# Reshaping a nanobody against a Paenibacillus tail terminator

The target is the tail terminator from Paenibacillus, or possibly one domain of it.

Target sequence: MTPSMIMDQLQKYLQDITQEMALGPDRLRPNVYKVDLPARATPGYDPETQETDIPPPVESTLPEERDERWPFIIVVFTGPAEDNEDGYRTVPMDFIFGCEGTGPDGYMDVLHLMEYVRASLLRETYEGWSFRLSRPLSMGFDEEQADPFWTGYMSTTWEVPSIEEEVWKHGF

Starting nanobody, numbered sequentially along the chain: QVQLQESGGGLVQPGGSLRLSCAASGDNLIILLSGWYRQSPGKQRELVATITVDGITLHVYSVKGRFTISRENAKNAWYLQMNSLKPEDTGVYYCHALISGKGFSWGQGTQVTVSS

A model of the two together, with the target as the first chain:
């Protein structure tokens, strides 16, 4: 199970659990994006030719035009994935959350989104998954007033059986 | 220890332009969010613009079409291009960042003064 495959499954999971949410002034479900930071650090990386599911920035001459990328969740693989002595691989994933809204409504939307995702990840049994959440899970919320744009983050670590452990578990 | 350093502030006439720069220094930096805030005299600090690690931007209405945030990931740097400056843009501009594993950090601020 590679970090890319974990990001794909987390993206689909987050899309599914948030599909009924109505966030921000336009009452939208969050867009869920992926970023692989080790891959972007590769020499010769060209963001215009590299695969990403984040649309390029839209240039606008109208100050009131909505940025269609908000509200969002970004799943970020920060690297590296590490093999542990216990026969598991650990994979770090950070989540970035963003909601637009004026005053308490915007604050409450991003808080609601973050707590909903946190609760869902902690309640998930991971039955049938090839990886699972490792505790602790931490999150932070920017308490500086950012009206009308509200952001937060969540730091997670995921456990994956190593290829060597899978061989021993199934082998002779 | 993350340190954020602003540069590019100064005195400019109305209608003029400035470019603010912020550079982050420290060990093992992964900057997930970066942005600019400002504090006008007698007011609370307010967001001006923000940009994610992968280019999702937001500009507050008062600066849309005049200010542009950008970032250079390889340099751990981000910028605020400020055009068509007005006296109400006067204030101290702070860079701000979310650093993976380290939380939020602030710069010390740079003065921008717009007057004739």
């Amino acid at each position: 199970m590679t970090p890319s495959m974990i990001m794909d499954q987390l993206q689909k999971y987050l899309q599914d659990i948030t599909q009924e949410m109505a966030l921000g002034p336009d009452r939208l479900r969050p867009n869920v994006y992926k970023v692989d930071l080790p891959a972007r650090a590769t020499p010769g990386y060209d963001p215009e030719t590299q695969e990403t599911d984040i649309p390029p920035p839209v240039e606008s001459t109208l100050p009131e035009e909505r940025d269609e990328r908000w509200p969002f969740i970004i799943v970020v693989f920060t690297g590296p994935a590490e093999d542990n002595e216990d026969g598991y691989r650990t994979v770090p994933m950070d989540f970035i959350f963003g909601c637009e809204g004026t005053g308490p409504d915007g604050y409450m939307d991003v808080l609601h989104l973050m707590e909903y995702v946190r609760a869902s990840l902690l309640r998930e049994t991971y039955e049938g998954w090839s990886f699972r959440l490792s505790r602790p899970l931490s999150m932070g919320f920017d308490e500086e007033q950012a009206d009308p744009f509200w952001t937060g983050y969540m730091s997670t670590t995921w456990e994956v059986p190593s290829i060597e452990e899978e061989v021993w578990k199934h082998g002779f | 220890q993350v340190q954020l350093q602003e540069s590019g502030g100064g005195l400019v006439q109305p209608g003029g332009s400035l470019r603010l720069s912020c550079a982050a220094s420290g060990d093992n930096l992964i900057i997930l969010l970066s942005g600019w805030y400002r504090q006008s005299p007698g007011k609370q600090r307010e967001l001006v613009a923000t940009i994610t690690v992968d280019g999702i931007t937001l500009h507050v209405y008062s600066v849309k079409g005049r200010f542009t945030i950008s970032r250079e990931n390889a340099k751990n740097a981000w910028y605020l291009q400020m055009n068509s400056l007005k006296p109400e843009d006067t204030g101290v501009y702070y860079c701000h960042a979310l650093i993976s594993g380290k939380g939020f950090s602030w710069g010390q601020g740079t003065q921008v003064t717009v007057s004739s």

Every structure and every effect on binding here is a computer prediction, with nothing measured.

Design 1. Changing the nanobody's Ser100 to Tyr and Phe104 to His, both in CDR3, gives a large loss in predicted affinity. In the starting design, Ser100 hydrogen bonds to target Asp94, and Phe104 rests against target Asp142 and Tyr153. The variant has no reliable placement on the target. Tyrosine may be too big for the serine's spot, or histidine too polar to replace phenylalanine. The starting design remains the current lead.

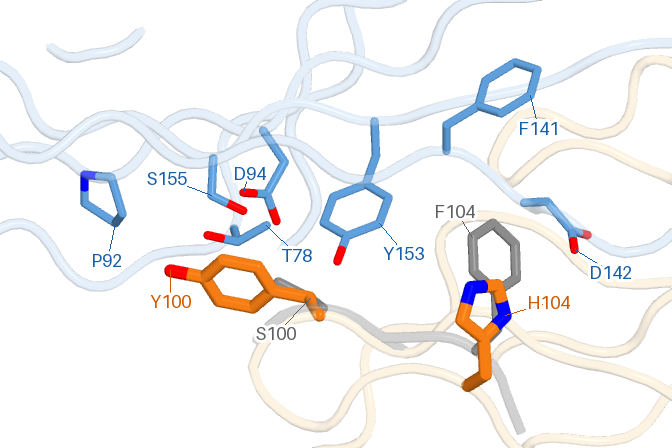
Ser100 to Tyr and Phe104 to His, laid onto the earlier pose near target Asp94, Asp142 and Tyr153, with old side chains gray, new ones orange and target residues blue. Dashes in these pictures mark polar contacts in a single prediction; the text counts only contacts that most of the models share.

Design 2. Incorporating Ile30 to Leu in CDR1 is predicted to reduce affinity. Isoleucine touches target Thr78, while leucine also reaches target Leu37 and Arg40. However, the nanobody shifts, and its framework Arg45 loses a salt bridge to target Glu144. The extra local contact may not repay that distant loss, and the change is dropped.

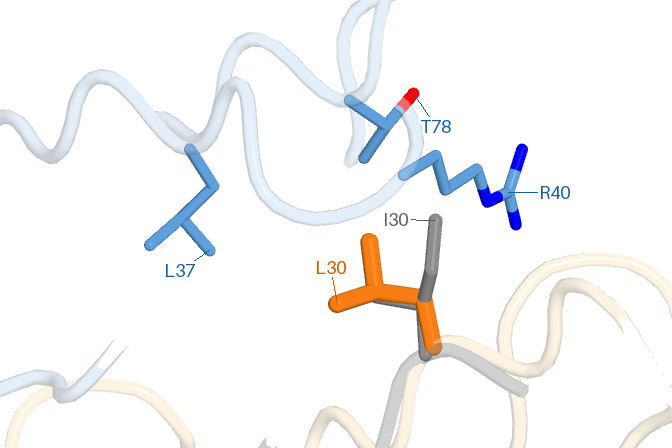
Ile30 to Leu beside target Leu37, Arg40 and Thr78.

Design 3. With Ile56 to Glu in CDR2 and Phe104 to Arg in CDR3, predicted binding heads sharply downward. Ile56 lies among target Tyr33, Arg69, Trp70, Phe72 and Ile74, a mostly hydrophobic patch, and Phe104 meets target Tyr153. No dependable pose emerges for the variant. Both changes put a charge where a nonpolar side chain was packed, so either could be responsible.

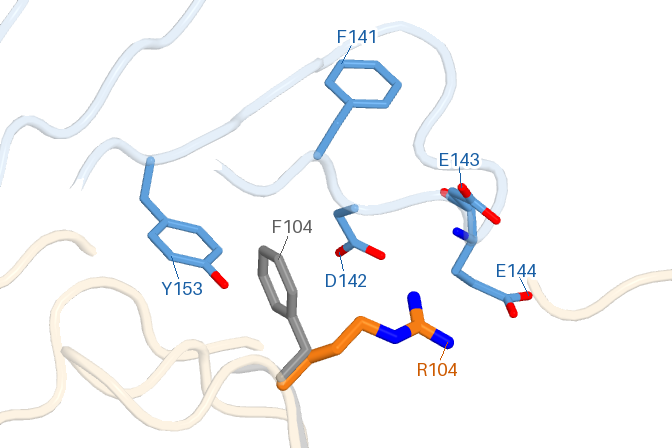
Phe104 to Arg, laid onto the earlier pose near target Phe141, Asp142 and Tyr153.

Design 4. My guess from the modelling is that Asp54 to Glu in CDR2, with Leu98 to Ile in CDR3, greatly weakens binding. Glu54 keeps the contact with target Val35 and adds target Tyr33 and Ile74, while Ile98 still meets target Tyr153. The pose moves, separating the nanobody's Leu33 from target Ile96. That may contribute, but the contacts do not clearly explain so large a drop.

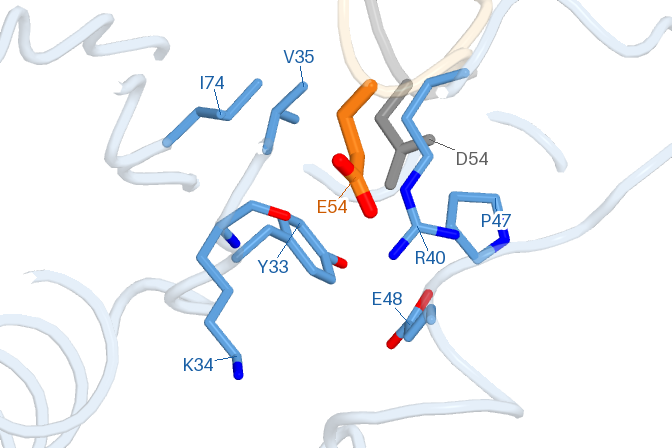
Asp54 to Glu with target Tyr33, Val35 and Ile74.

Design 5. The Ser100 to Met variant shows a large loss in predicted affinity, and it cannot be placed with confidence. Methionine is longer than serine and lacks the hydroxyl that bonds to target Asp94. Because this change comes alone, it suggests that the position needs a small polar residue, which would also fit design 1.

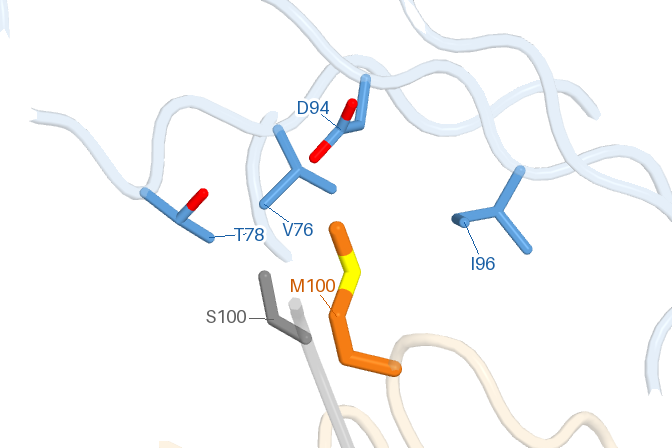
Ser100 to Met near target Val76, Thr78, Asp94 and Ile96.

Design 6. Incorporating Asp54 to Tyr and Ser100 to Tyr is expected to cut affinity severely. Large rings replace the short side chains that met target Val35 and Asp94, and the modelled complex becomes uncertain. Bulk at position 100 is again a suspect, so this says little about tyrosine at 54. The starting design is still the current lead.

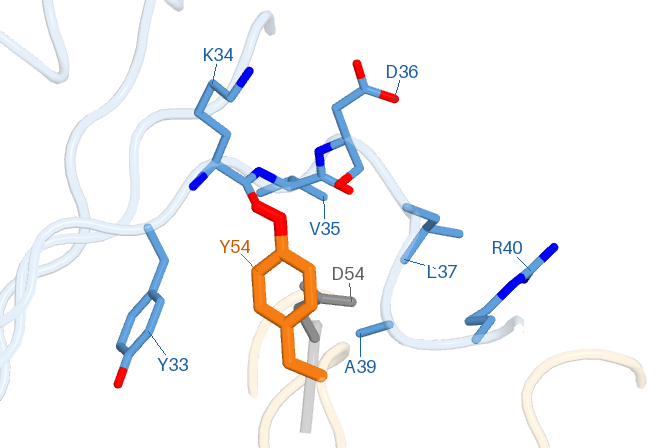
Asp54 to Tyr near target Val35, Asp36 and Leu37.

Design 7. For Asp54 to Asn and Thr57 to Ile, both in CDR2, the direction of predicted binding is upward. Where Asp54 touched target Val35, Asn54 hydrogen bonds to target Asp36, including through backbone. A neutral amide plausibly suits that acidic neighbor better than another negative charge. Thr57 only grazed target Asp67 and Trp70, whereas Ile57 makes a backbone hydrogen bond to target Arg69. As the pose shifts, the nanobody's Thr52 and Ile56 pick up target Asp36 and let go of target Ile74 and Tyr33, respectively. Neither change can take sole credit, and both enter the current lead.

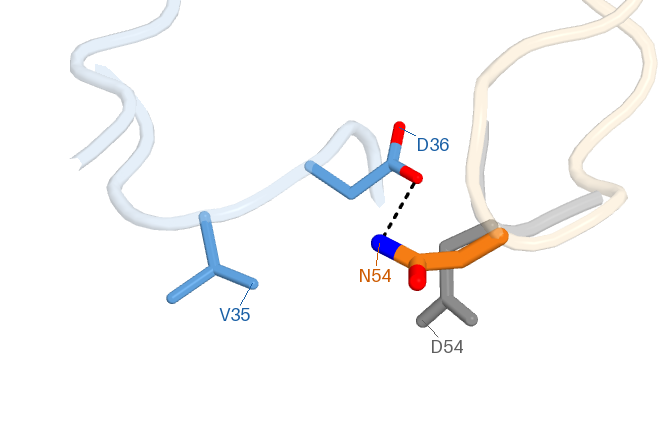
Asp54 to Asn beside target Val35 and Asp36, with the old nanobody laid onto the new pose.

Design 8. I expect Leu58 to Phe in CDR2, together with Ser100 to Gly, to weaken binding. Phe58 keeps leucine's contacts with target Leu37 and Trp70 but loses target Phe72 and a backbone hydrogen bond to target Arg69. Gly100 gives up serine's bond to target Asp94, although the neighboring Gly101 forms a backbone bond there. That partial replacement may be why this design suffers less than those with a bulky residue at 100. Neither change is kept.

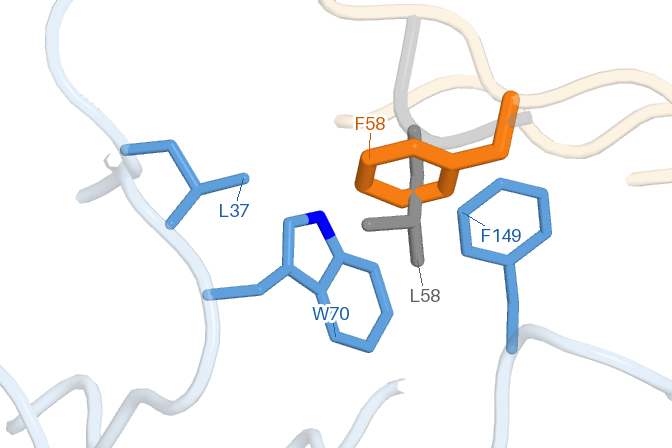
Leu58 to Phe among target Leu37, Trp70 and Phe149, with the old nanobody laid onto the new pose.

Design 9. Ile30 to Leu, now made on the current lead, gives roughly equal predicted affinity. Both side chains touch target Thr78, and although the pose shifts, no contacts are lost elsewhere. The same change hurt in design 2, so its effect appears to depend on the rest of the interface. Ile30 stays.

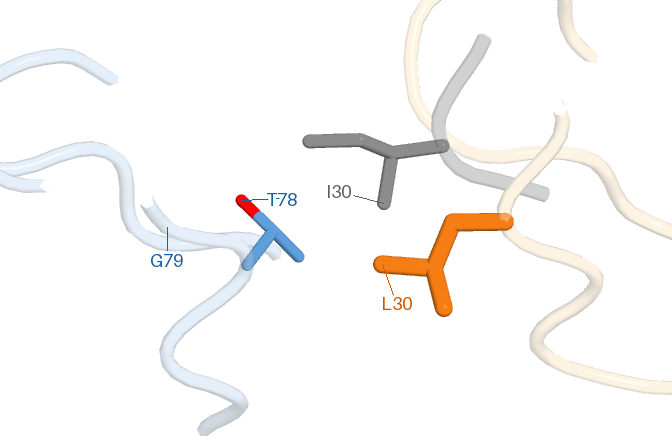
Ile30 to Leu next to target Thr78 and Gly79.

Design 10. Incorporating Ile30 to Asn and Phe104 to Tyr is predicted to leave affinity about the same. Asn30 only brushes target Thr78, where isoleucine was packed. Tyr104 preserves the ring's contacts with target Phe141, Asp142, Gly152 and Tyr153, and adds hydrogen bonds to target Thr151 and Gly152. A gain at one site may cancel a loss at the other, or both may be neutral. The current lead is unchanged.

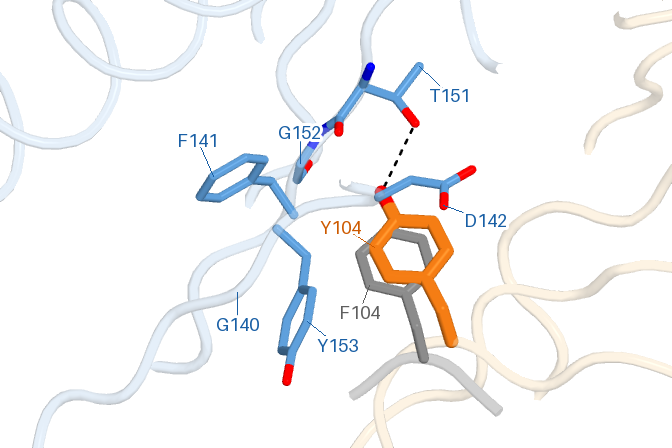
Phe104 to Tyr with target Phe141, Asp142, Thr151, Gly152 and Tyr153.

Design 11. Thr52 to Asn in CDR2 and Gly101 to His in CDR3 send computed binding steeply downward. In the current lead, Thr52 hydrogen bonds to target Asp36, and Gly101 lies just within reach of target Ser155. The variant has no trustworthy pose. Asparagine may have the wrong shape at 52, or the loop may need glycine's small size and flexibility at 101.

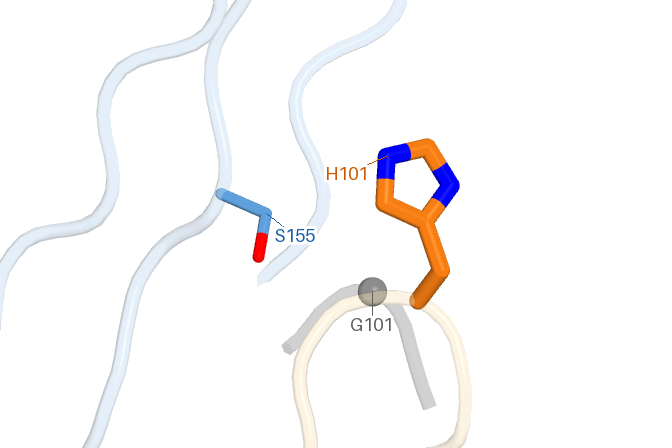
Gly101 to His, laid onto the earlier pose near target Ser155.

Design 12. My prediction is that Leu33 to Asp in CDR1 weakens binding drastically. Leu33 sits against target Ile96, and with aspartate there the nanobody finds no convincing position. Burying a carboxylate against a hydrocarbon side chain strips away its water without offering it a partner, a likely source of the penalty.

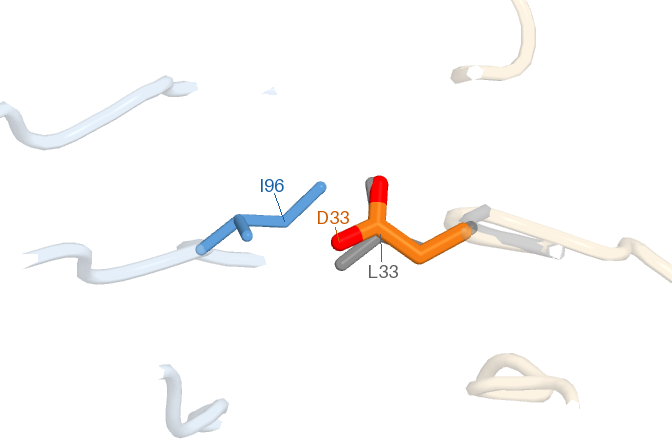
Leu33 to Asp, laid onto the earlier pose beside target Ile96.

Design 13. The variant with Leu32 to Pro in CDR1 and Thr52 to Gln takes a heavy loss in predicted affinity. Leu32 covers target Asp94 and Ile96, and Thr52 bonds to target Asp36, but their replacements cannot be located reliably. Proline could distort the loop as well as remove packing, and glutamine may fit poorly. Their effects cannot be separated.

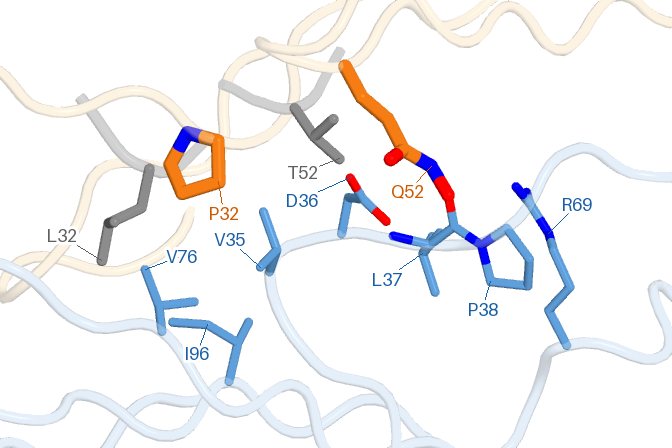
Leu32 to Pro and Thr52 to Gln, with target Asp36, Leu37, Val76 and Ile96.

Design 14. Incorporating Leu33 to Ser is computed to reduce affinity greatly. Serine loses target Ile96 and finds no stable contact in its place. The nanobody shifts, pulling its Leu58 off target Phe72 and its His59 off target Phe149. Since a neutral polar residue also fares badly, design 12 probably reflects more than charge: leucine's hydrophobic bulk seems to hold the pose in place.

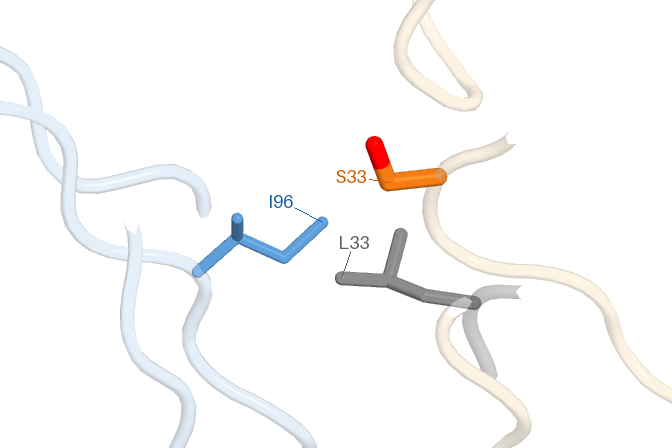
Leu33 to Ser beside target Ile96.

Design 15. With Leu58 to Tyr and Phe104 to Arg, modelled binding moves far downward. Leu58 nestles among target Leu37, Trp70 and Phe72, while Phe104 lies against target Phe141, Asp142, Gly152 and Tyr153. The variant's pose is too uncertain to read. An aromatic ring at 58 and arginine at 104 have each appeared in an earlier losing pair, but neither has been tried alone.

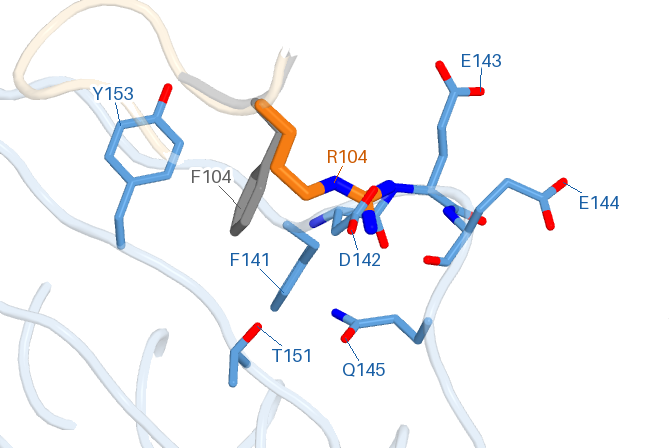
Phe104 to Arg, laid onto the earlier pose near target Asp142, Glu144 and Tyr153.

Design 16. My reading of the prediction is that Thr52 to Leu strengthens binding. Threonine's hydrogen bond to target Asp36 gives way to leucine packing against target Ile74. The pose adjusts: Asn54 trades a hydrogen bond to target Asp36 for contact with target Val35, and Ile56 leaves target Asp36 and Leu37. Meanwhile the nanobody's Ile30 reaches target Leu37, and its Arg45 bonds to the backbone of target Glu144. Hydrophobic packing and the new seating apparently outweigh the lost polar bonds. Leu52 joins the current lead.

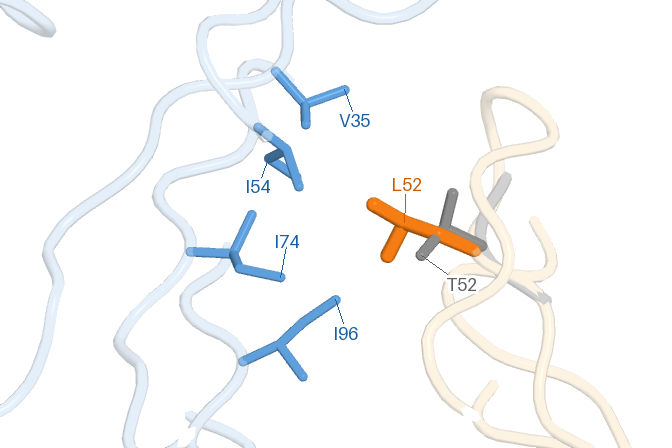
Thr52 to Leu among target Val35, Ile54, Ile74 and Ile96, with the old nanobody laid onto the new pose.

Design 17. The Leu52 to Arg variant brings a large loss in predicted affinity. The leucine that met target Ile74 becomes a long, charged side chain, and no credible complex results. The nonpolar surface that seems to reward leucine probably cannot accommodate arginine, so Leu52 stays.

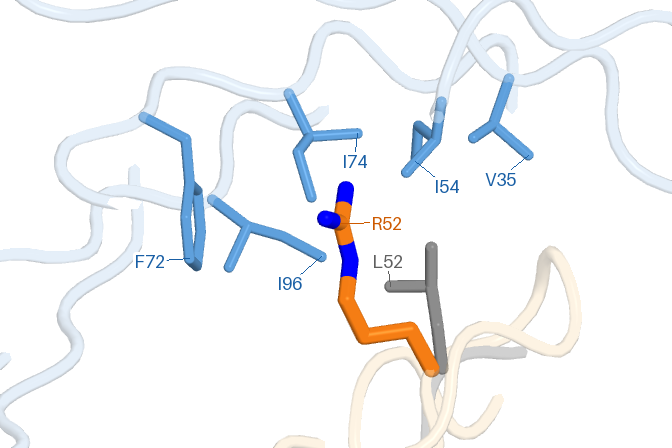
Leu52 to Arg, laid onto the earlier pose near target Val35, Phe72, Ile74 and Ile96.

Design 18. Incorporating Gly103 to Leu in CDR3 is expected to lower affinity sharply. Glycine and leucine both merely skim target Tyr153, yet the nanobody adopts a different pose. The local contacts do not explain this result. One possibility is that the loop needs a backbone shape that glycine adopts more easily.

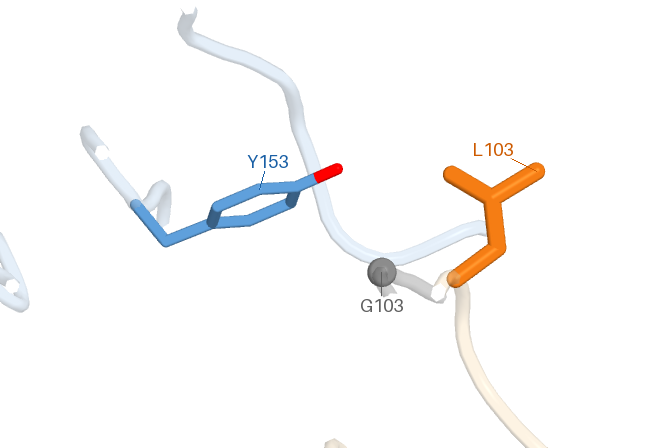
Gly103 to Leu near target Tyr153.

The best design overall is design 16, which carries Thr52 to Leu, Asp54 to Asn and Thr57 to Ile, all in CDR2. It is predicted to bind far better than the starting nanobody, and its interface is modelled with confidence.

Final sequence: QVQLQESGGGLVQPGGSLRLSCAASGDNLIILLSGWYRQSPGKQRELVATILVNGIILHVYSVKGRFTISRENAKNAWYLQMNSLKPEDTGVYYCHALISGKGFSWGQGTQVTVSS

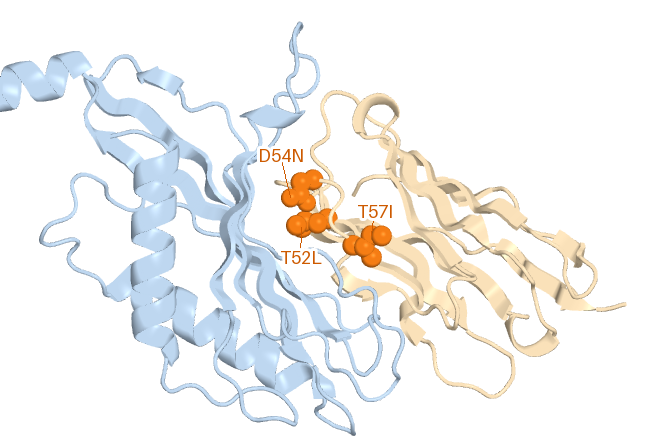
The whole final complex, with the target pale blue, the nanobody pale orange and the changed side chains Leu52, Asn54 and Ile57 as orange spheres.

So what does this target want from a binder? The predictions favor aliphatic side chains against the hydrophobic residues of its strands: Leu33 on target Ile96, Leu52 on target Ile74, and Leu58 on target Phe72 and Ile74. Nearby, they favor Asn54 and Ile57 as a pair, with Ile57 bonding to target Arg69 through backbone.

In CDR3, they favor a small hydrogen bond donor at 100 for target Asp94, glycine at 103, and phenylalanine or possibly tyrosine at 104 against target Phe141 and Tyr153. The nanobody's Arg45, His96 and Trp106 engage target Asp142 and Glu144 between them, though none was varied. Position 30 looks more forgiving, depending on the pose.

The predictions argue against polar residues at 33, arginine at 52, and bulk at 100 or 103. Charges at 56 and 104 also look risky, although that evidence comes only from paired changes. Extra contacts at one residue are not enough on their own: the favored designs fit locally while keeping anchors such as Leu33 and Ser100 seated on the target.